# Sequence swaps in a nanobody against a putative pterin-4-alpha-carbinolamine dehydratase

The target was a putative bacterial pterin-4-alpha-carbinolamine dehydratase.

Target sequence: MSGYKLNEVELQNAISNLPGWTVKEGKLHKEYKFKSFAEAMGWMVSVAIYTEKIGHHPIWLNIYNLVKVDLITYDLGNVISNLDVELANKMEELSRGV

Starting nanobody, numbered sequentially along the chain: EVQLVESGGGLVQPGGSLRLSCAASGVTGSILVMGWFRQAPGKGREFVATHRGEILGGRTNYADSVKGRFTISRDNAGNSVYLQMNSLRAEDTAVYYCLFVVLNPLDPFNSDNYWGQGTQVTVSS

Co-folded model of the target and the binder:
């Protein structure tokens, strides 16, 4: 599935529906804090399964119970795309089941 | 310095074919993506096709408007990218730009876009 670049209006609309997400250094960004390393890792594995289905993956850093997430689409020239927003929404959905 | 040299554009009749080439030099980071975009008069630059580097699994992607007609490929060294354009249509008329997205060798959380100068493709009877 190929994505498309979001224009500024589309991006702002998407962010308004994604609590805690911002644009940081040209990437869609959020920092998650879980109760433990195991819960953070479990959430990351759940997200990883979804990323393989859609062929789109995050940049992320895990330190103990923290996961810092940056979403960007290289295929479109380092822009935020609809695939980044779809992944962010799935990350939110899966974080509620932890 | 990263430099991109594009070639292969020109004038063709509808139904014709062209092959675009783009050669990169000076690349020091890992190549994440190689690809082609195009810009028709009065329009923004639009996605055509990309080939992911081996670090991202080597997969290709195409815009719906070119699927089945265009084929992206790369050389074994990974420093050149090609676009075989078949069954060309008037709406394919545009300046075509190659893109390399390269991981910053000093900051692996960031990458840089490198664009070619553009090569004109004109499809006209």

All structures and binding effects described here were predicted by computation, and none was measured.

## Variant 1: D112Y

Asp112, in the binder's CDR3, only grazed the target's Asn78. Swapping it for tyrosine was predicted to leave binding about the same. Tyr112 made equally marginal contact with Asn78, which suggested that neither a charge nor a ring mattered much here. The starting design remained the parent sequence, the best so far and the basis for the next variant.

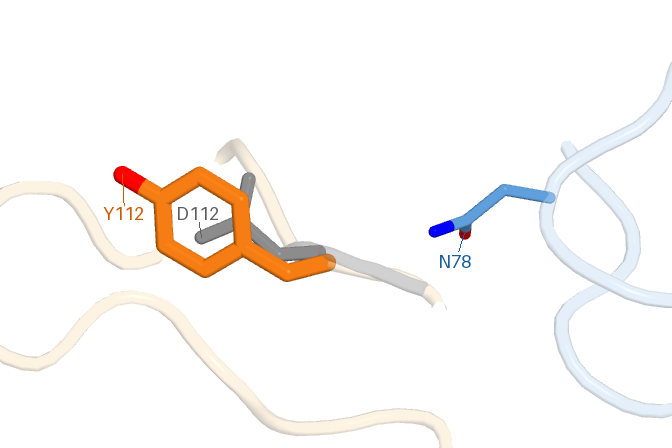
D112Y beside target Asn78, with the old side chain in gray, the new one in orange and the target in blue. Only one of the repeated predictions is pictured each time, with dashes for its possible hydrogen bonds; only those that persist from model to model count as bonds in the text.

## Variant 2: N110W and S111N

In CDR3, Asn110 hydrogen-bonded to target Lys27, while Ser111 bonded to target Asn78 through both backbone and side chain. With tryptophan and asparagine in their places, the variant was expected to be a much weaker binder. It could not be placed reliably on the target. Larger side chains may have disrupted these close polar contacts, though either swap could have been responsible.

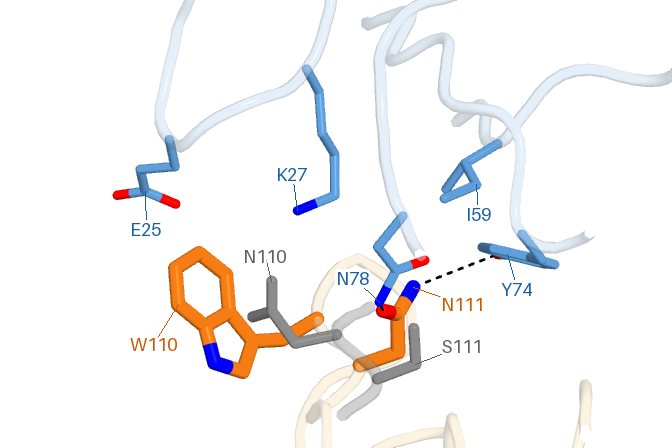
N110W and S111N with target Glu25, Lys27, Ile59, Tyr74 and Asn78.

## Variant 3: R59K and V101T

Arg59 in CDR2 brushed the target's Met1, Ile54 and Gly55, and Val101 in CDR3 rested against target Tyr74. Together, the swaps were predicted to impair binding, and the new contacts were uncertain. Lysine kept the positive charge, whereas threonine replaced a methyl group with a hydroxyl. Poorer nonpolar packing on Tyr74 was therefore plausible, but V101T was not tested alone.

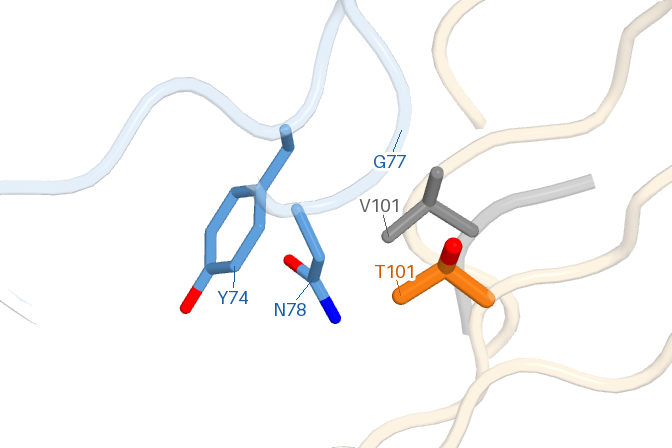
V101T with target Tyr74, Gly77 and Asn78.

## Variant 4: F109G and S111I

The CDR3 residue Phe109 lay against target Ile59, and Ser111 supplied hydrogen bonds to target Asn78. This pair of swaps was predicted to impair binding severely. No dependable bound arrangement emerged. Glycine removed the aromatic ring and probably loosened the loop, while isoleucine lacked serine's hydroxyl, so both packing and hydrogen bonding may have suffered.

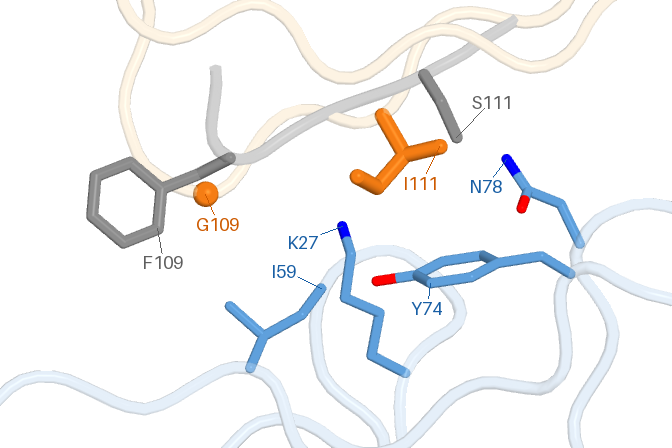
F109G and S111I near target Lys27, Ile59, Tyr74 and Asn78.

## Variant 5: V33P and R59Q

Val33 in CDR1 sat against the target's Tyr74 and Asp75, while binder Arg59 lay at the fringe of the site. The variant carrying proline and glutamine was expected to be a far weaker binder, with no clear position on the target. Proline, which restricts the backbone and lacks an amide hydrogen, may have distorted CDR1. The lost charge at position 59 could also have contributed.

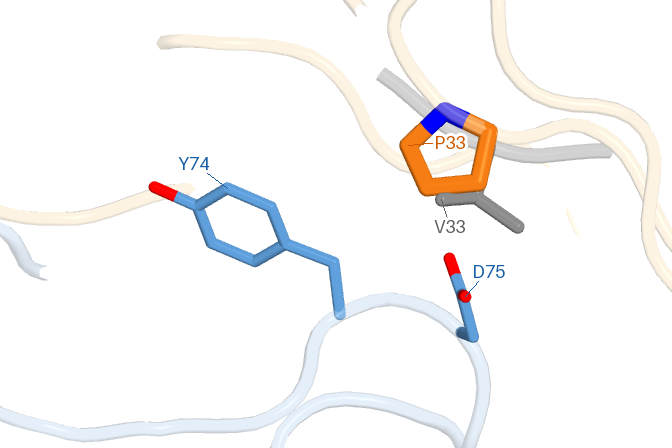
V33P beside target Tyr74 and Asp75.

## Variant 6: N113D

Asn113 in CDR3 fitted against target Gly77 and Asn78, hydrogen-bonding to the glycine's backbone and to the asparagine. This single swap was predicted to impair binding greatly. Although the new contacts could not be established, chemistry offered a likely reason. Aspartate has nearly the shape of asparagine, but its charged side chain cannot donate a hydrogen bond and is costlier to remove from water. The target loop appeared to prefer a neutral amide.

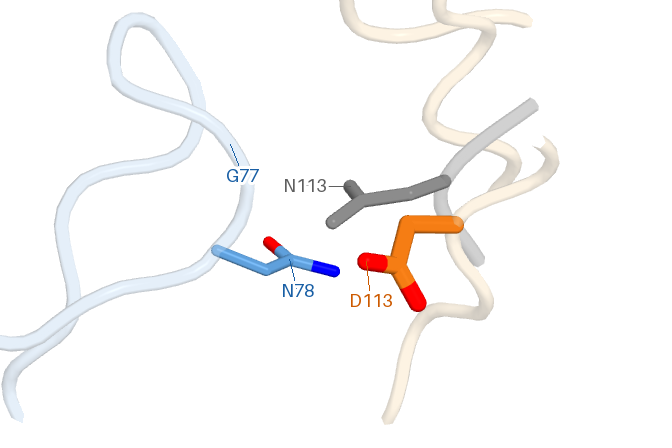
N113D beside target Gly77 and Asn78.

## Variant 7: R59K and V101Y

Lysine again replaced the binder's peripheral Arg59, this time with tyrosine replacing Val101 next to target Tyr74. The result was expected to be a much weaker binder, and its placement was unresolved. Variant 3 shared R59K and lost less, so tyrosine seemed to suit position 101 even less than threonine did. The ring may have been too large for the space.

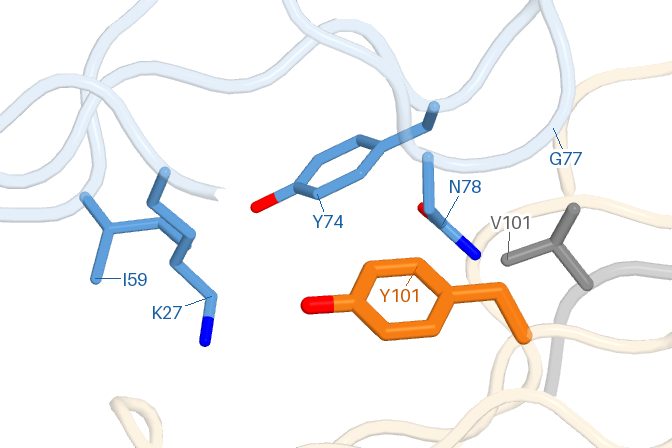
V101Y with target Lys27, Ile59, Tyr74, Gly77 and Asn78.

## Variant 8: V101Y and S111L

Both swaps fell in CDR3, where Val101 contacted target Tyr74 and Ser111 bonded to target Asn78. They were predicted to impair binding sharply, leaving no trustworthy picture of the complex. Crowding at position 101 and loss of the hydroxyl at 111 were both reasonable explanations, and this variant could not separate them.

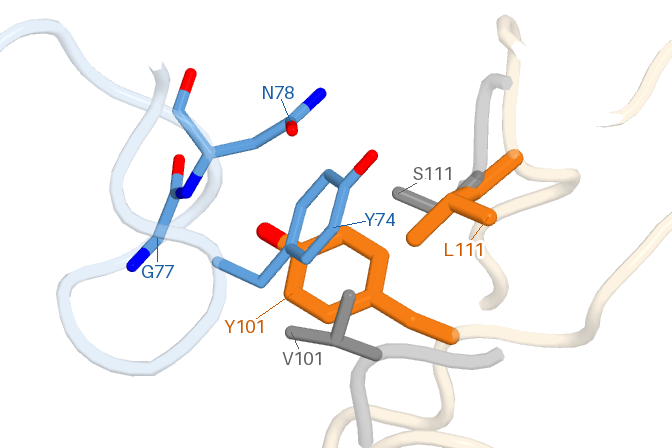
V101Y and S111L with target Tyr74, Gly77 and Asn78.

## Variant 9: V33A and R52G

Binder Val33 touched target Tyr74 and Asp75. Arg52 in CDR2 lay against that same aspartate, formed a salt bridge with it and hydrogen-bonded to the backbone of target Gly55. With both side chains cut back, the nanobody was expected to be a far weaker binder. Its bound geometry was uncertain, but the swaps probably stripped support from around Asp75 in two places at once.

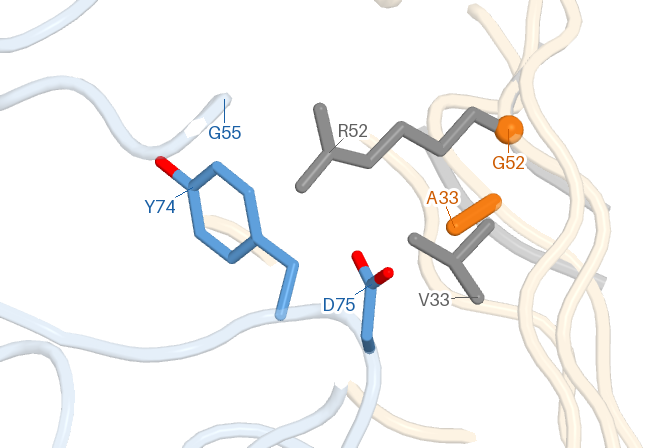
V33A and R52G laid onto the parent sequence's pose, with target Gly55, Tyr74 and Asp75.

## Variant 10: L32Y and N113S

Leu32 in CDR1 leaned on target Tyr74, and binder Asn113 engaged target Gly77 and Asn78. Swapping in tyrosine and serine was predicted to impair binding. No reliable contacts could be assigned. Serine may have been too short to reproduce the amide's bonds, or tyrosine too bulky for position 32. The loss was smaller than with N113D, consistent with a neutral residue being better tolerated at 113 than an acid.

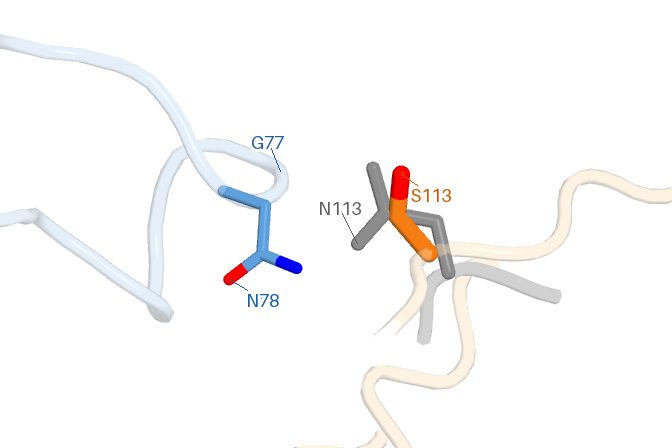
N113S with target Gly77 and Asn78.

## Variant 11: V33R and V101W

The binder's Val33 and Val101 both met target Tyr74, and Val33 also reached target Asp75. Arginine and tryptophan at these positions were predicted to impair binding heavily, and the nanobody found no convincing fit. Arginine could in principle have paired with Asp75, but two large side chains probably overfilled the space that the valines had occupied.

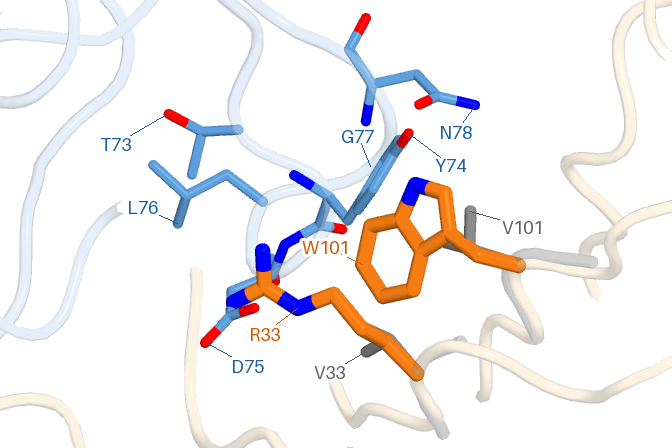
V33R and V101W laid onto the parent sequence's pose, with target Thr73, Tyr74, Asp75, Leu76, Gly77 and Asn78.

## Variant 12: R52G

Here glycine alone replaced binder Arg52, the partner of target Gly55 and Asp75. The variant was expected to be a weaker binder. Its position was poorly defined, and the cost could have come from the missing arginine contacts or from a more flexible CDR2. Variant 9 had fared worse still, implying that V33A added damage of its own there.

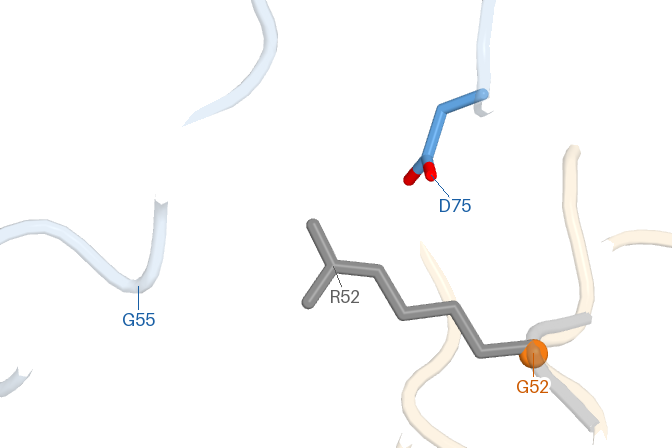
R52G laid onto the parent sequence's pose, with target Gly55 and Asp75.

## Variant 13: T50S

Thr50 in CDR2 pressed against target Asp75 without hydrogen-bonding to it. The swap to serine was predicted to improve binding. Ser50 kept the packing and gained a hydrogen bond to Asp75. Removing threonine's methyl group probably let the hydroxyl turn toward the carboxylate, which already accepted a bond from the binder's framework residue Asn61. T50S was carried forward into the parent sequence.

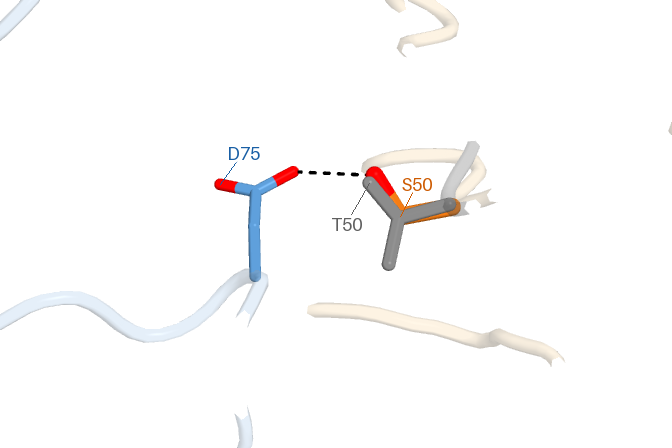
T50S beside target Asp75.

## Variant 14: V33P and F109D

These swaps replaced two nonpolar binder residues, Val33 on target Tyr74 and Asp75, and Phe109 on target Ile59. Compared with the new parent sequence, the variant was expected to be a much weaker binder. Its contacts could not be read with confidence. Aspartate was a poor chemical match for Ile59 and may have been repelled by target Glu25, while proline may again have strained CDR1.

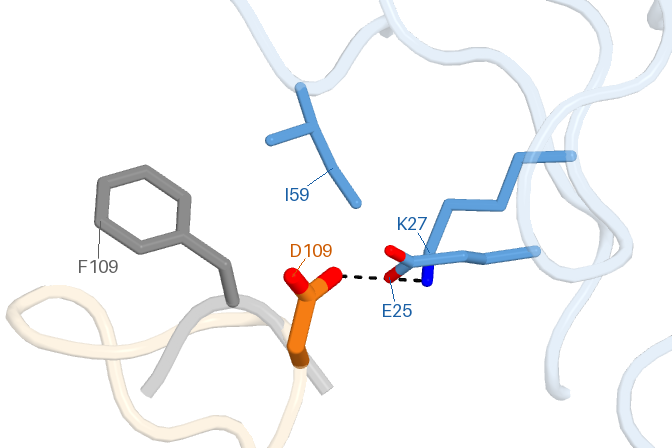
F109D with target Glu25, Lys27 and Ile59.

## Variant 15: L32V

Leu32, one of the CDR1 contacts with target Tyr74, was shortened to valine. This was predicted to impair binding. Val32 still lay against Tyr74, so the contacts alone did not explain the loss. Leucine's longer reach may simply have given a closer fit, and it stayed in the parent sequence.

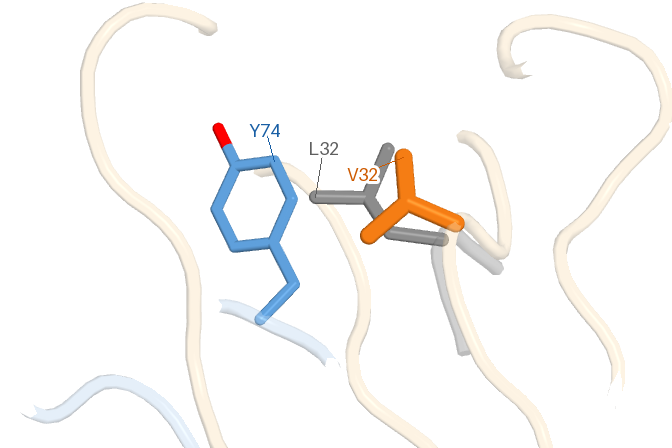
L32V beside target Tyr74.

## Variant 16: E54P and D112Y

Glu54 in CDR2 had no consistent contact with the target, and Asp112 in CDR3 only skimmed target Asn78. With proline and tyrosine, the variant was expected to be a stronger binder, and both swaps entered the parent sequence.

The contacts did not account for the gain. Pro54 found no lasting partner, Tyr112 remained marginal, and binder Ser111 lost its backbone hydrogen bond to Asn78. D112Y had been neutral in variant 1, which hinted that proline helped, perhaps by stiffening CDR2. However, E54P was never tried alone, and the parent sequence had changed in between.

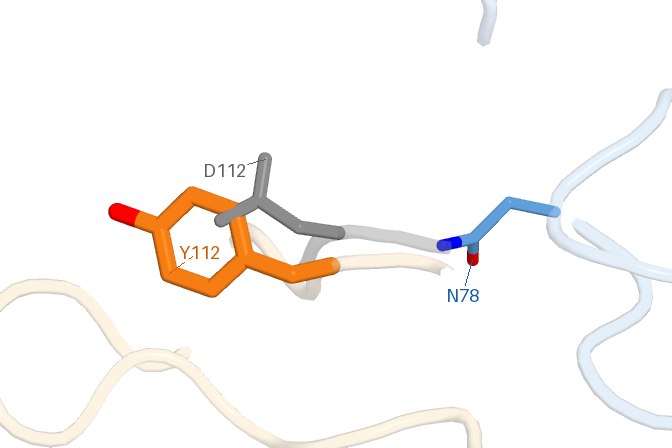
D112Y with target Asn78.

## Variant 17: G29S and L56F

Gly29 in CDR1 made no persistent target contact, while Leu56 in CDR2 rested on target Tyr74. The swaps to serine and phenylalanine were predicted to improve binding, and both were kept in the parent sequence.

Neither new residue touched the target consistently. Elsewhere, binder Phe109 gained packing against target Leu61, while binder Arg52 lost its packing and salt bridge with target Asp75. The swaps may have acted indirectly, by changing loop shape or how the nanobody sat, and neither could be credited alone. The salt bridge appeared dispensable in this setting.

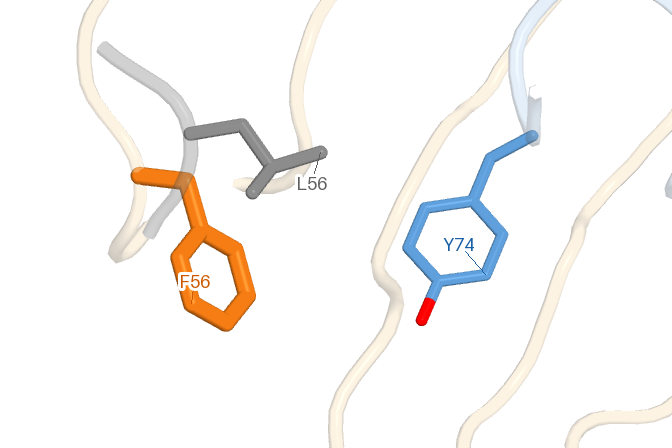
L56F with target Tyr74.

## Variant 18: L99V and N113D

In CDR3, Leu99 lightly touched target Tyr74 and Gly77, and Asn113 still bonded to target Gly77 and Asn78. Valine and aspartate here were predicted to impair binding severely.

Val99 lost regular contact with the target. Asp113 kept a hydrogen bond to Asn78 but lost the Gly77 backbone bond and its packing on both residues. The binder's framework Phe37 shifted from target Leu76 to Gly77, and its Ser111 released Asn78. At target Asp75, binder Ser50 switched its bond to the backbone and Arg52 regained its salt bridge. The lost Gly77 bond fitted the need for a donor inferred from variant 6, although L99V may have shared in the damage.

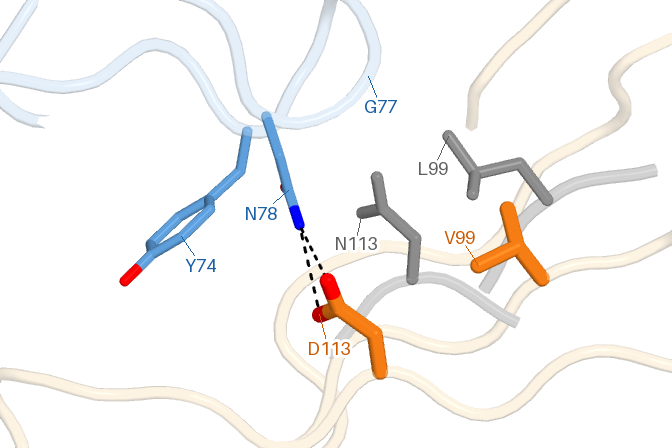
L99V and N113D with target Tyr74, Gly77 and Asn78.

## Variant 19: R59A and S111L

In the parent sequence, binder Arg59 now lay against target Gly55, and binder Ser111 hydrogen-bonded to target Asn78. With alanine and leucine, the nanobody was expected to be a far weaker binder. It could not be positioned with confidence. Alanine probably fell short of Gly55, and leucine had no hydroxyl to offer Asn78, but their separate costs were unknown.

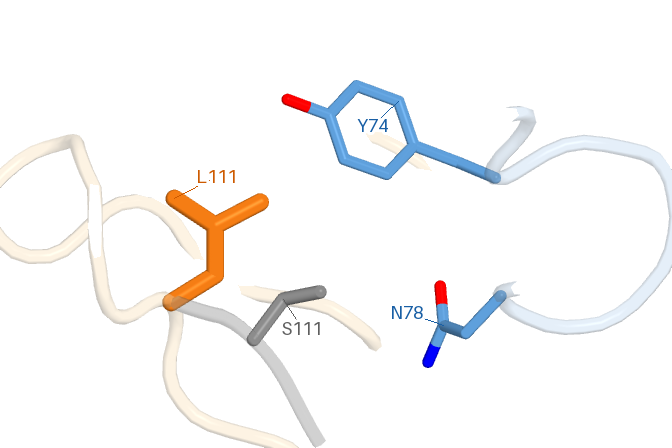
S111L with target Tyr74 and Asn78.

## The final design

Variant 17 was the best overall, carrying G29S, T50S, E54P, L56F and D112Y. It was expected to be a much stronger binder than the starting nanobody, and its interface was modelled with moderate confidence.

Final sequence: EVQLVESGGGLVQPGGSLRLSCAASGVTSSILVMGWFRQAPGKGREFVASHRGPIFGGRTNYADSVKGRFTISRDNAGNSVYLQMNSLRAEDTAVYYCLFVVLNPLDPFNSYNYWGQGTQVTVSS

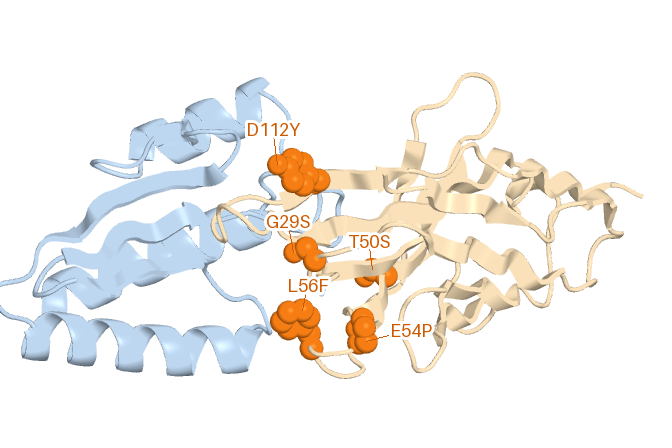
The whole final complex, with the target in pale blue, the binder in pale orange and the side chains that differ from the start as orange spheres.

## What the predictions favored for this target

The predictions favored a binder that closely surrounded the target loop from Tyr74 to Asn78. Target Tyr74 was best met by the aliphatic Leu32, Val33 and Val101 of the binder, while the framework rings of Phe37 and Phe47, never varied, covered target Leu76. Target Asp75 took hydrogen bonds from binder Ser50 and Asn61, and serine at 50 was the only swap predicted to improve binding when tried alone.

In CDR3, the favored side chains were neutral and polar at Asn110, facing target Lys27, and at Ser111 and Asn113, facing the target's Gly77 and Asn78 segment. Beside them, the aromatic Phe109 lay across target Ile59, Trp60, Leu61 and Asp70 and bonded to Lys27 through its backbone. The evidence for positions 109 to 111 came entirely from paired swaps.

The clearest things to avoid in the binder were aspartate at 113, valine at 32 and glycine at 52, each predicted to impair binding by itself. Paired swaps also argued against proline or a change of size at 33, polar or bulky residues at 101, loss of the ring at 109 and larger residues at 110 or 111. Apart from T50S, the predicted gains came from swaps that ended up with little or no target contact, so the predictions favored preserving the central side chains and varying the loops around them.